Client: The target is the PrcB C-terminal domain-containing protein from Tamilnaduibacter salinus, possibly just one domain of it.

Target sequence: MIRIRWFAGLLASAALTGCAAIGSSGPVVTASLSSSHCGFTAEGLTLVSSESDWQQLQQDRVGALPPWPARDDRSMLVISMGERPTGGYSIEMRDARIRDELLVIDVLVERPGDGMVSQALTTPCAILNVPSEGWDEVVVKDKTDNLFYQKL

Starting nanobody: QVQLVESGGGLVQAGGSLRLACIASGRTSRITIMAWFRQAPGKEREFVAAIVVRHGLKYYGESVKGRFTISRDNAKNTVYLQMNRLKPEDTAVYFCAAGEPGYISKRVFFPADFWGQGTQVTVSS

A model of the two together, with the target as the first chain:
């Protein structure tokens, strides 16, 4: 049972740990789907705020969408890359946070390199479970590249 | 109900620099995006750069990326375009634009609600 009395010269590193733990007290956003065949042919962001609208989207497409959130304070955000001429494209959420009513979503986007890919049309997307309130602007970023911005 | 007034255009030699300014006045509280477009004679209007007013997020057309910088002075409702390493193909009328739209992408389909009168930039070889 050892008591720490003095390492007063080490105060610079302690504050980072405490602030990070407090600021991440639960997931703000969870990923519901990442797929190459979502059926959204237009590039951009779509926010769906009701289960009935979500069910209507499901009826209009072949692939299964994830189920509507069980909580009543959630919405679905579709991040669509649009129709692409080949496979090898993907978009996947890595992290998300809200700052000053701005929803910041970090994604990993992959594009075909020089290798062989399928020559079929694809519709890559990510679908996220997001809070219904607390934000009215969103930015989607891949590293330092701002891919999409929308004010809702 | 929003007026945009551009300034800073002129004649410059290739490789030179210019700084354009756009002052917004009127009912500016709903403006979410301010932008620069340009139009050369006989061509369609081309996107140059945009800034999201509240958060300072910046977007650039591919032909100007790395050479032009958009910035904003929030206190003065003024947006600037710093244009460096100018080329003869940068010759155009440059328009300030502003809008309430909630959308920008890398392809930049930005429907502006308000437009300035434009300022001429001429880059000689």
């Amino acid at each position: 049972m050892i008591r720490i009395r003095w390492f007063a010269g080490l105060l610079a590193s302690a504050a980072l740990t405490g602030c990070a733990a407090i600021g991440s007290s639960g997931p703000v956003v969870t990923a519901s789907l990442s797929s190459s065949h979502c059926g959204f042919t237009a590039e951009g962001l779509t926010l769906v705020s009701s289960e009935s609208d979500w069910q209507q989207l499901q009826q209009d497409r072949v692939g299964a969408l994830p189920p509507w959130p069980a909580r009543d304070d959630r919405s679905m955000l579709v991040i669509s890359m649009g129709e692409r001429p080949t496979g090898g494209y993907s978009i996947e959420m890595r992290d998300a946070r809200i700052r000053d009513e701005l929803l910041v979503i970090d994604v990993l986007v992959e594009r075909p390199g020089d290798g062989m890919v399928s020559q079929a049309l694809t519709t890559p997307c990510a679908i996220l479970n997001v809070p219904s309130e607390g934000w009215d602007e969103v930015v989607v970023k891949d590293k330092t590249d701002n891919l999409f911005y929308q004010k809702l | 109900q929003v007026q945009l007034v551009e300034s800073g255009g002129g004649l410059v030699q290739a490789g030179g620099s210019l700084r354009l300014a756009c002052i917004a006045s009127g009912r500016t509280s709903r403006i979410t995006i301010m932008a620069w477009f340009r139009q050369a004679p006989g061509k369609e209007r081309e996107f140059v750069a945009a800034i999201v007013v509240r958060h300072g997020l910046k977007y650039y057309g591919e032909s100007v990326k790395g050479r032009f910088t958009i910035s904003r002075d929030n206190a003065k409702n003024t947006v600037y375009l710093q244009m460096n390493r100018l080329k003869p193909e940068d010759t155009a009328v440059y328009f300030c634009a502003a809008g309430e739209p909630g959308y920008i992408s890398k392809r930049v389909f930005f429907p502006a609600d308000f437009w300035g009168q434009g300022t001429q930039v001429t880059v000689s070889s």

Where is the site?

Consultant: Mostly on strands, centred on target residues N146 to K151, with E137, V139 and L102 nearby. Numbering is sequential along each chain, not an antibody scheme. Every structure, and every gain, loss or tie, is a computational estimate rather than a measurement. Each variant is compared with the parent, the best design so far.

Client: What does H55->Y do in the binder's CDR2?

Consultant: Predicted binding is weaker. The histidine rests against target D100 and L102 and hydrogen-bonds to E137. The larger tyrosine may fit poorly in this parent, but the variant has no reliable placement to inspect.

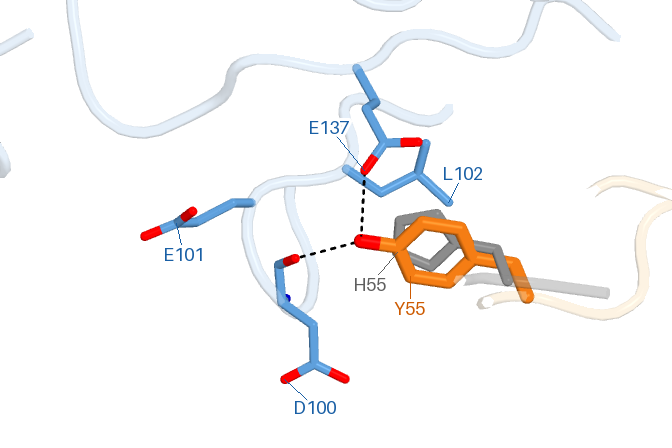
H55->Y near target D100, E101, L102 and E137, with the old side chain gray, the new one orange and the target blue. Dashes in these pictures mark polar contacts in a single prediction; some don't hold up in repeat predictions, and the text doesn't count them.

Client: And I104->V, in CDR3?

Consultant: It ranks about level with the parent, which stays. Both residues lie against target Y149 and form a backbone-to-backbone hydrogen bond with it, so isoleucine's extra carbon seems dispensable. Binder Y103 also gains contact with target G44 and F148.

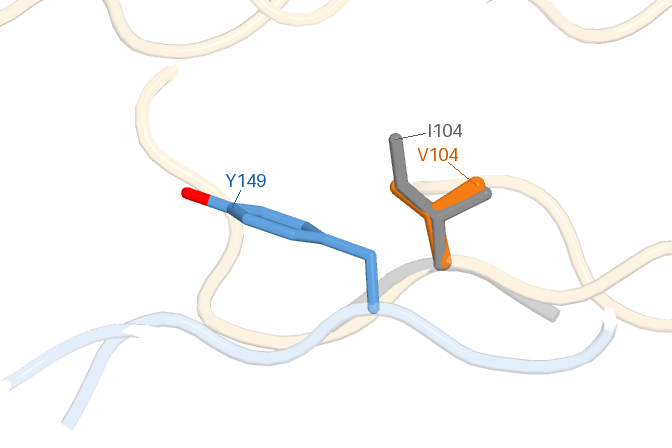
I104->V beside target Y149.

Client: What about Y103->R, next door?

Consultant: This is a poorer predicted binder, with an uncertain pose. The tyrosine only grazes target E43, Y149 and Q150, so its contacts explain little. An aromatic ring may suit that surface better than a flexible, charged chain.

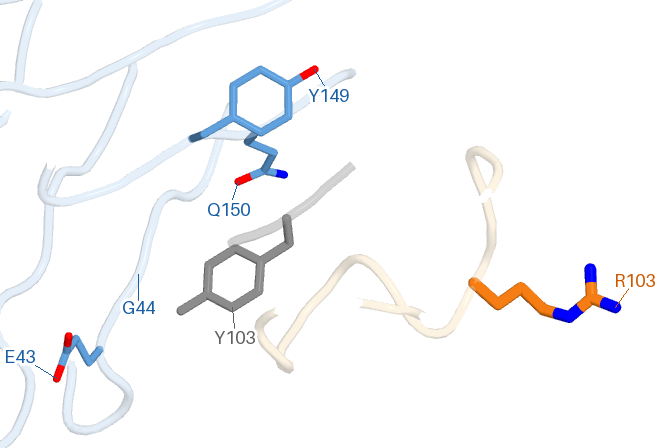
Y103->R overlaid on the parent's pose, near target E43, G44, Y149 and Q150.

Client: Suppose CDR2 takes R54->Y and Y59->R together.

Consultant: The modelled interaction gets weaker, and no dependable pose emerges. In the parent, R54 forms salt bridges with target E101, D136 and E137 and hydrogen-bonds to the D100 backbone, while binder Y59 leans on target N146. Removing a positive charge from that acidic patch is a plausible cost, though either substitution could be responsible.

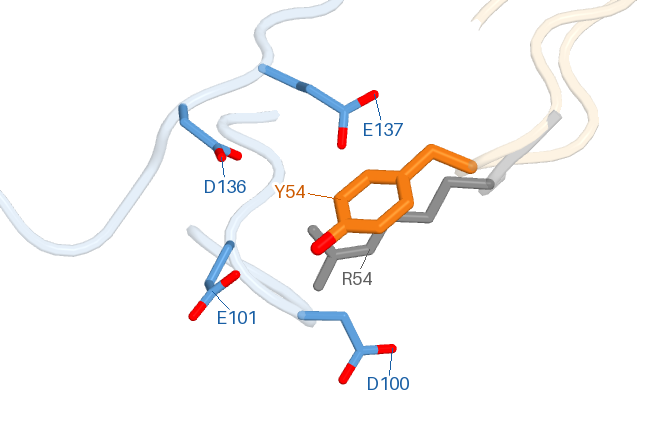
R54->Y overlaid on the parent's pose, near target D100, E101, D136 and E137.

Client: How does L57->F fare in the same loop?

Consultant: It ranks higher and becomes the parent. Leucine touches target V139 and Y149; phenylalanine keeps those and reaches L102 and N146, probably covering this largely hydrophobic patch more fully. Binder Y59 gains a hydrogen bond to the target's N146 backbone, and binder Y103 meets target G44 and F148. The gain comes despite binder I33 leaving target Y149 and binder R54 losing its bridges to target E101 and D136.

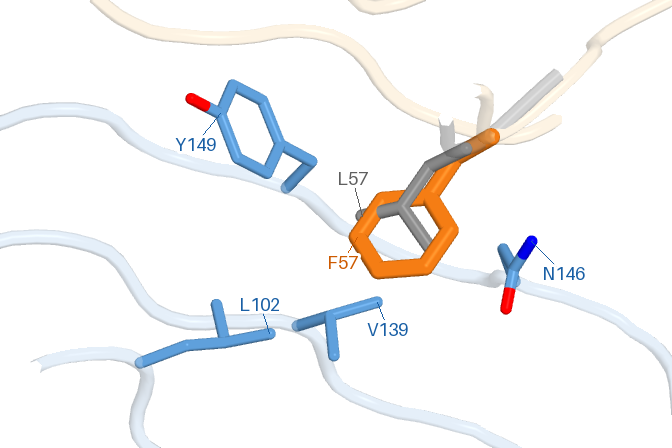
L57->F among target L102, V139, N146 and Y149.

Client: What happens with F57->Y, G102->D and S105->L?

Consultant: Predicted binding is much weaker, with no trustworthy pose. A hydroxyl arrives at the hydrophobic patch, and leucine replaces the small serine against target F148. Binder G102, whose backbone hydrogen-bonds to that of target K151, acquires a charged side chain. Any of these could disturb the fit.

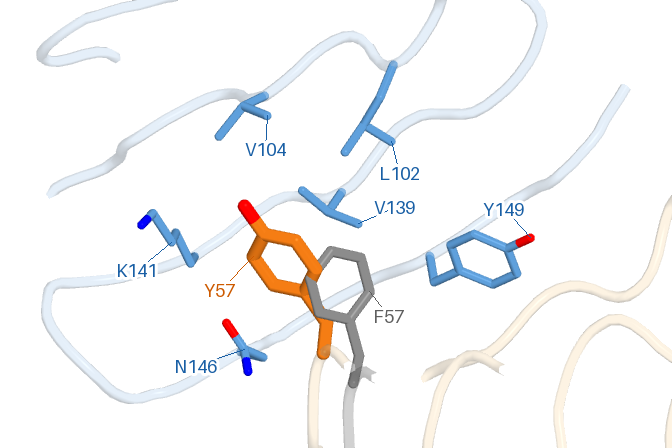
F57->Y with target L102, V104, V139, K141, N146 and Y149.

Client: And R54->H with S105->W?

Consultant: That variant ranks lower. Histidine makes no lasting contact, giving up arginine's links to target E137 and the D100 backbone. Tryptophan keeps serine's contact with target F148 and adds G44 and E43, including a hydrogen bond to the E43 backbone. Meanwhile binder F57 loses target Y149, and binder Y59 loses its hydrogen bond. The CDR2 losses may outweigh the added CDR3 contacts.

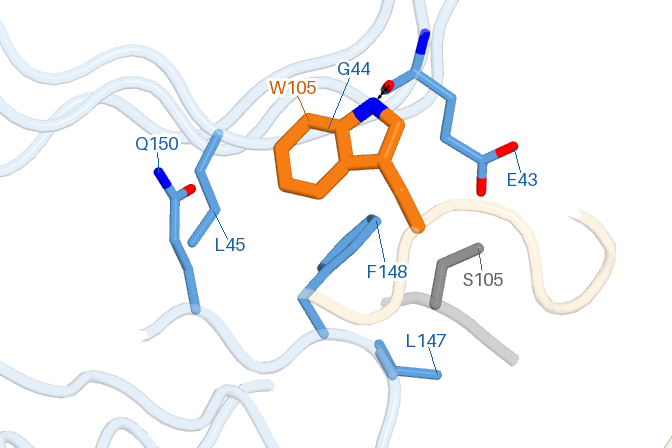
S105->W near target E43, G44, L45, L147, F148 and Q150.

Client: What about T32->N in CDR1, together with H55->F?

Consultant: The result is a poorer predicted binder. Threonine only brushes target K151, whereas asparagine sits against K151 and Y149 and hydrogen-bonds to the latter. Phenylalanine still touches target L102 and E137 but cannot make histidine's hydrogen bond to E137. Binder Y59's bond to the target backbone also goes. Those polar losses may matter more than the gains.

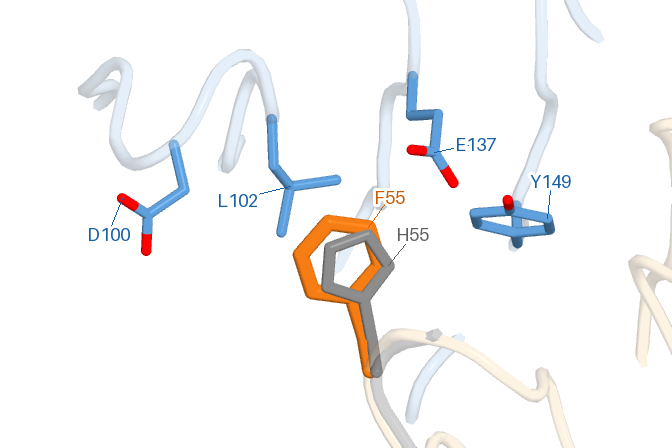
H55->F beside target D100, L102, E137 and Y149.

Client: How do R54->Y, Y59->S and G102->Y work out?

Consultant: The modelled interaction gets far weaker, and the binder cannot be placed with confidence. Position 54 can no longer form a salt bridge with target E137, serine has much less reach toward target N146, and a bulky ring replaces the glycine paired with target K151. Their separate effects are unknown.

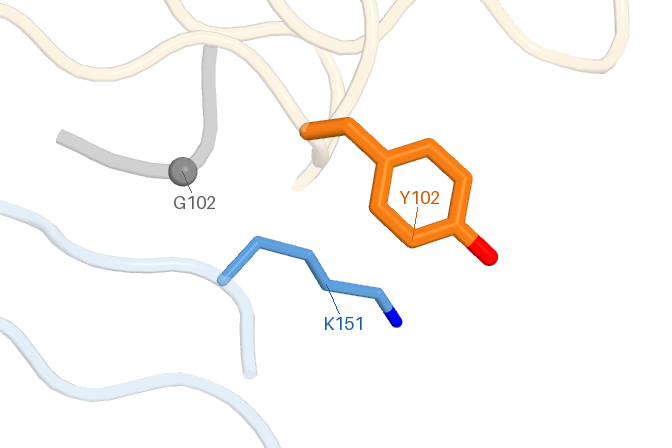
G102->Y overlaid on the parent's pose, beside target K151.

Client: And I104->V with R107->S, both in CDR3?

Consultant: Predicted binding is much stronger, and both are carried forward. Valine preserves the backbone bond and contact with target Y149. Arginine forms a salt bridge with target E43 but also lies near the positive target R84; serine just skims E43. Binder I33 and Y59 gain contact with target Y149, and binder Y103 with target L45, although Y59's hydrogen bond is lost. Since I104->V alone is neutral in the earlier parent, relief of charge repulsion is a reasonable guess, but R107->S is not isolated.

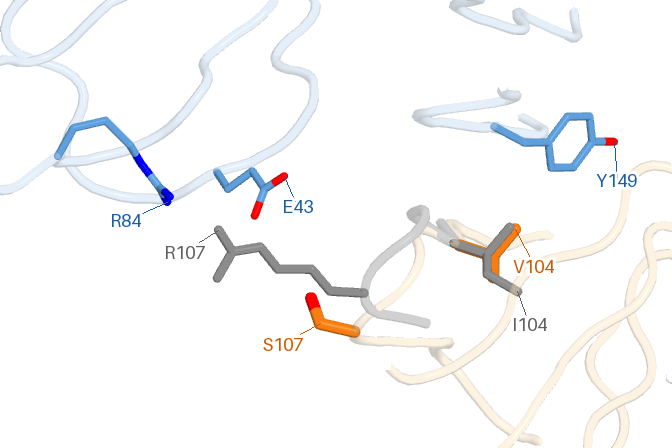
I104->V and R107->S with target E43, R84 and Y149.

Client: What does P101->D do in that loop?

Consultant: Predicted binding is essentially unchanged, so the parent stays. Proline lightly touches target K151 and L152. Aspartate lies against K151 without forming a salt bridge, and binder Y59 regains its hydrogen bond. Additional contacts need not improve the ranking.

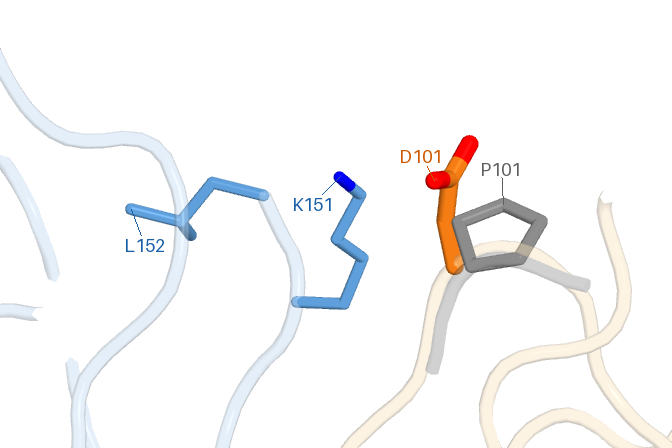
P101->D near target K151 and L152.

Client: Suppose we combine F57->L, P101->N and A112->P.

Consultant: It ranks far lower. Leucine retains only target V139, losing L102, N146 and Y149, which fits the earlier advantage of phenylalanine. Neither N101 nor P112 of the binder holds a target contact, though proline could distort CDR3. A salt bridge gained between binder K106 and target D145 does not make up the difference.

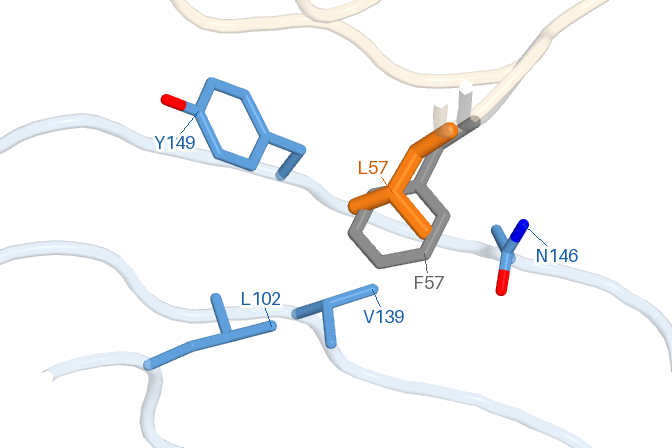
F57->L with target L102, V139, N146 and Y149.

Client: What about I33->L, R54->F and S105->R?

Consultant: This is a much poorer predicted binder, without a credible pose. The substitutions reshape a side chain touching target Y149, remove the charge paired with target E137, and put a long, charged residue by target F148. Every variant replacing binder R54 so far ranks lower, but each has other changes too.

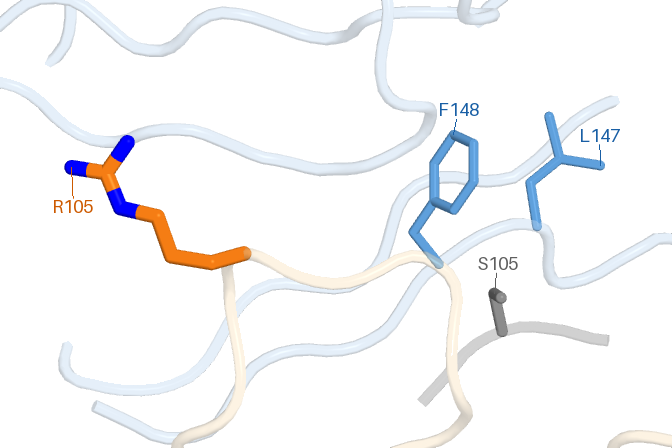
S105->R overlaid on the parent's pose, near target L147 and F148.

Client: And H55->Y, P101->W and V108->Q?

Consultant: The modelled interaction gets stronger, making this the parent. Tyrosine keeps histidine's hydrogen bond to target E137 and contact with L102, and also lies against E137 and Y149. Tryptophan settles against target K151 where proline only grazes it, and glutamine brushes target E43 where valine has no stable contact. Binder Y59 recovers its hydrogen bond, while binder F57 loses target L102. H55->Y alone ranks lower in the starting design, so either its effect depends on context or the accompanying substitutions compensate.

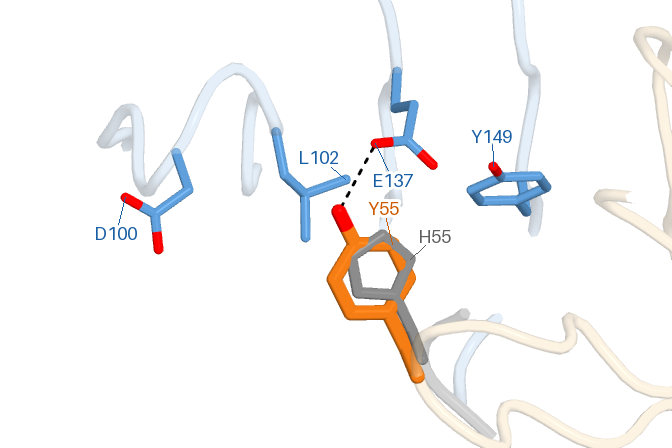
H55->Y among target D100, L102, E137 and Y149.

Client: How does F57->R fare?

Consultant: Predicted binding is far weaker, and the pose becomes unreliable. Phenylalanine covers target V139, N146 and Y149. Arginine puts a charge that favors water onto this mostly nonpolar surface. As a lone substitution, it is good evidence that the predictions depend on this position.

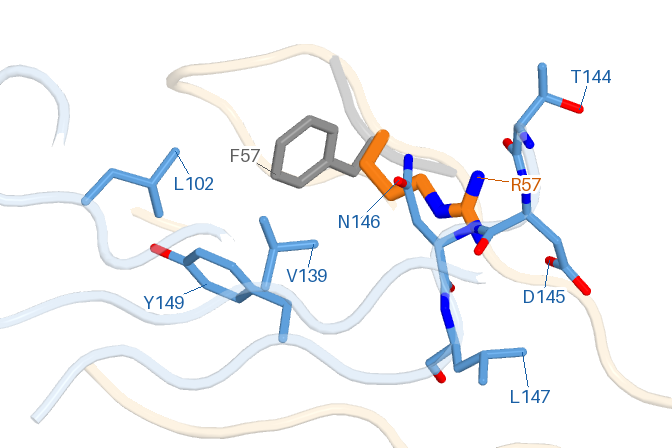
F57->R overlaid on the parent's pose, near target L102, V139, N146, L147 and Y149.

Client: What happens with G102->Q and Y103->I?

Consultant: The variant ranks much lower and has no convincing placement. In the parent, G102 pairs with the target's K151 backbone, and Y103 spreads across target G44, L45, F148 and Q150. Glutamine may hinder the backbone pairing, and isoleucine may cover that surface less well.

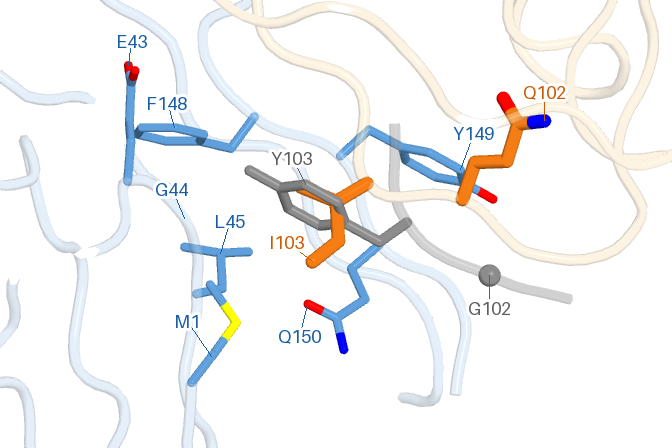
G102->Q and Y103->I near target E43, G44, L45, F148, Y149 and Q150.

Client: And K106->S, F110->P and A112->P?

Consultant: The modelled interaction gets much weaker. Lysine and serine both merely skim target L147, and binder positions 110 and 112 hold no target contact before or after. Yet binder W101 loses target K151, binder Y103 loses target L45, and binder Y59's hydrogen bond goes. The prolines may reshape CDR3, with effects that spread to the interface.

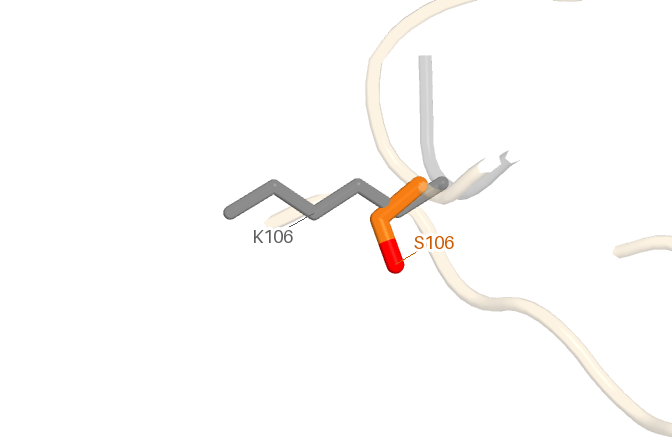
K106->S, with no target residue close enough to be drawn.

Client: Which design is best overall?

Consultant: The one carrying H55->Y, L57->F, P101->W, I104->V, R107->S and V108->Q. It ranks far higher than the start, and its interface is predicted with confidence.

Final sequence: QVQLVESGGGLVQAGGSLRLACIASGRTSRITIMAWFRQAPGKEREFVAAIVVRYGFKYYGESVKGRFTISRDNAKNTVYLQMNRLKPEDTAVYFCAAGEWGYVSKSQFFPADFWGQGTQVTVSS

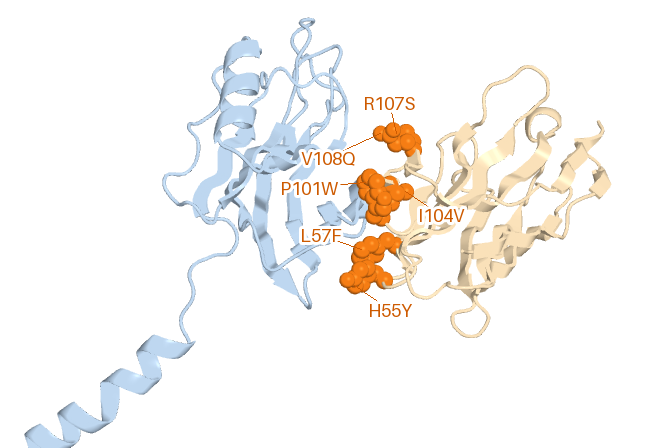
The final complex, target pale blue and binder pale orange, with side chains that differ from the start as orange spheres.

Client: So what does this target want from a binder?

Consultant: The predictions favor surrounding target Y149, here with binder T32, I33, V52, Y55, F57, Y59 and V104. The clearest preference is phenylalanine at binder position 57, over leucine or arginine. Target E137 appears to suit a positive side chain at binder position 54 and a hydrogen-bonding ring at 55.

In CDR3, the predictions favor backbone pairing of binder G102 and V104 with target K151 and Y149, an aromatic residue at 103, and small serines at 105 and 107. Several of these preferences rest on combined substitutions and remain tentative.

On the same predicted evidence, avoid arginine at binder positions 57 and 103, and be wary of replacing R54 or G102, enlarging S105, or putting prolines at 110 and 112.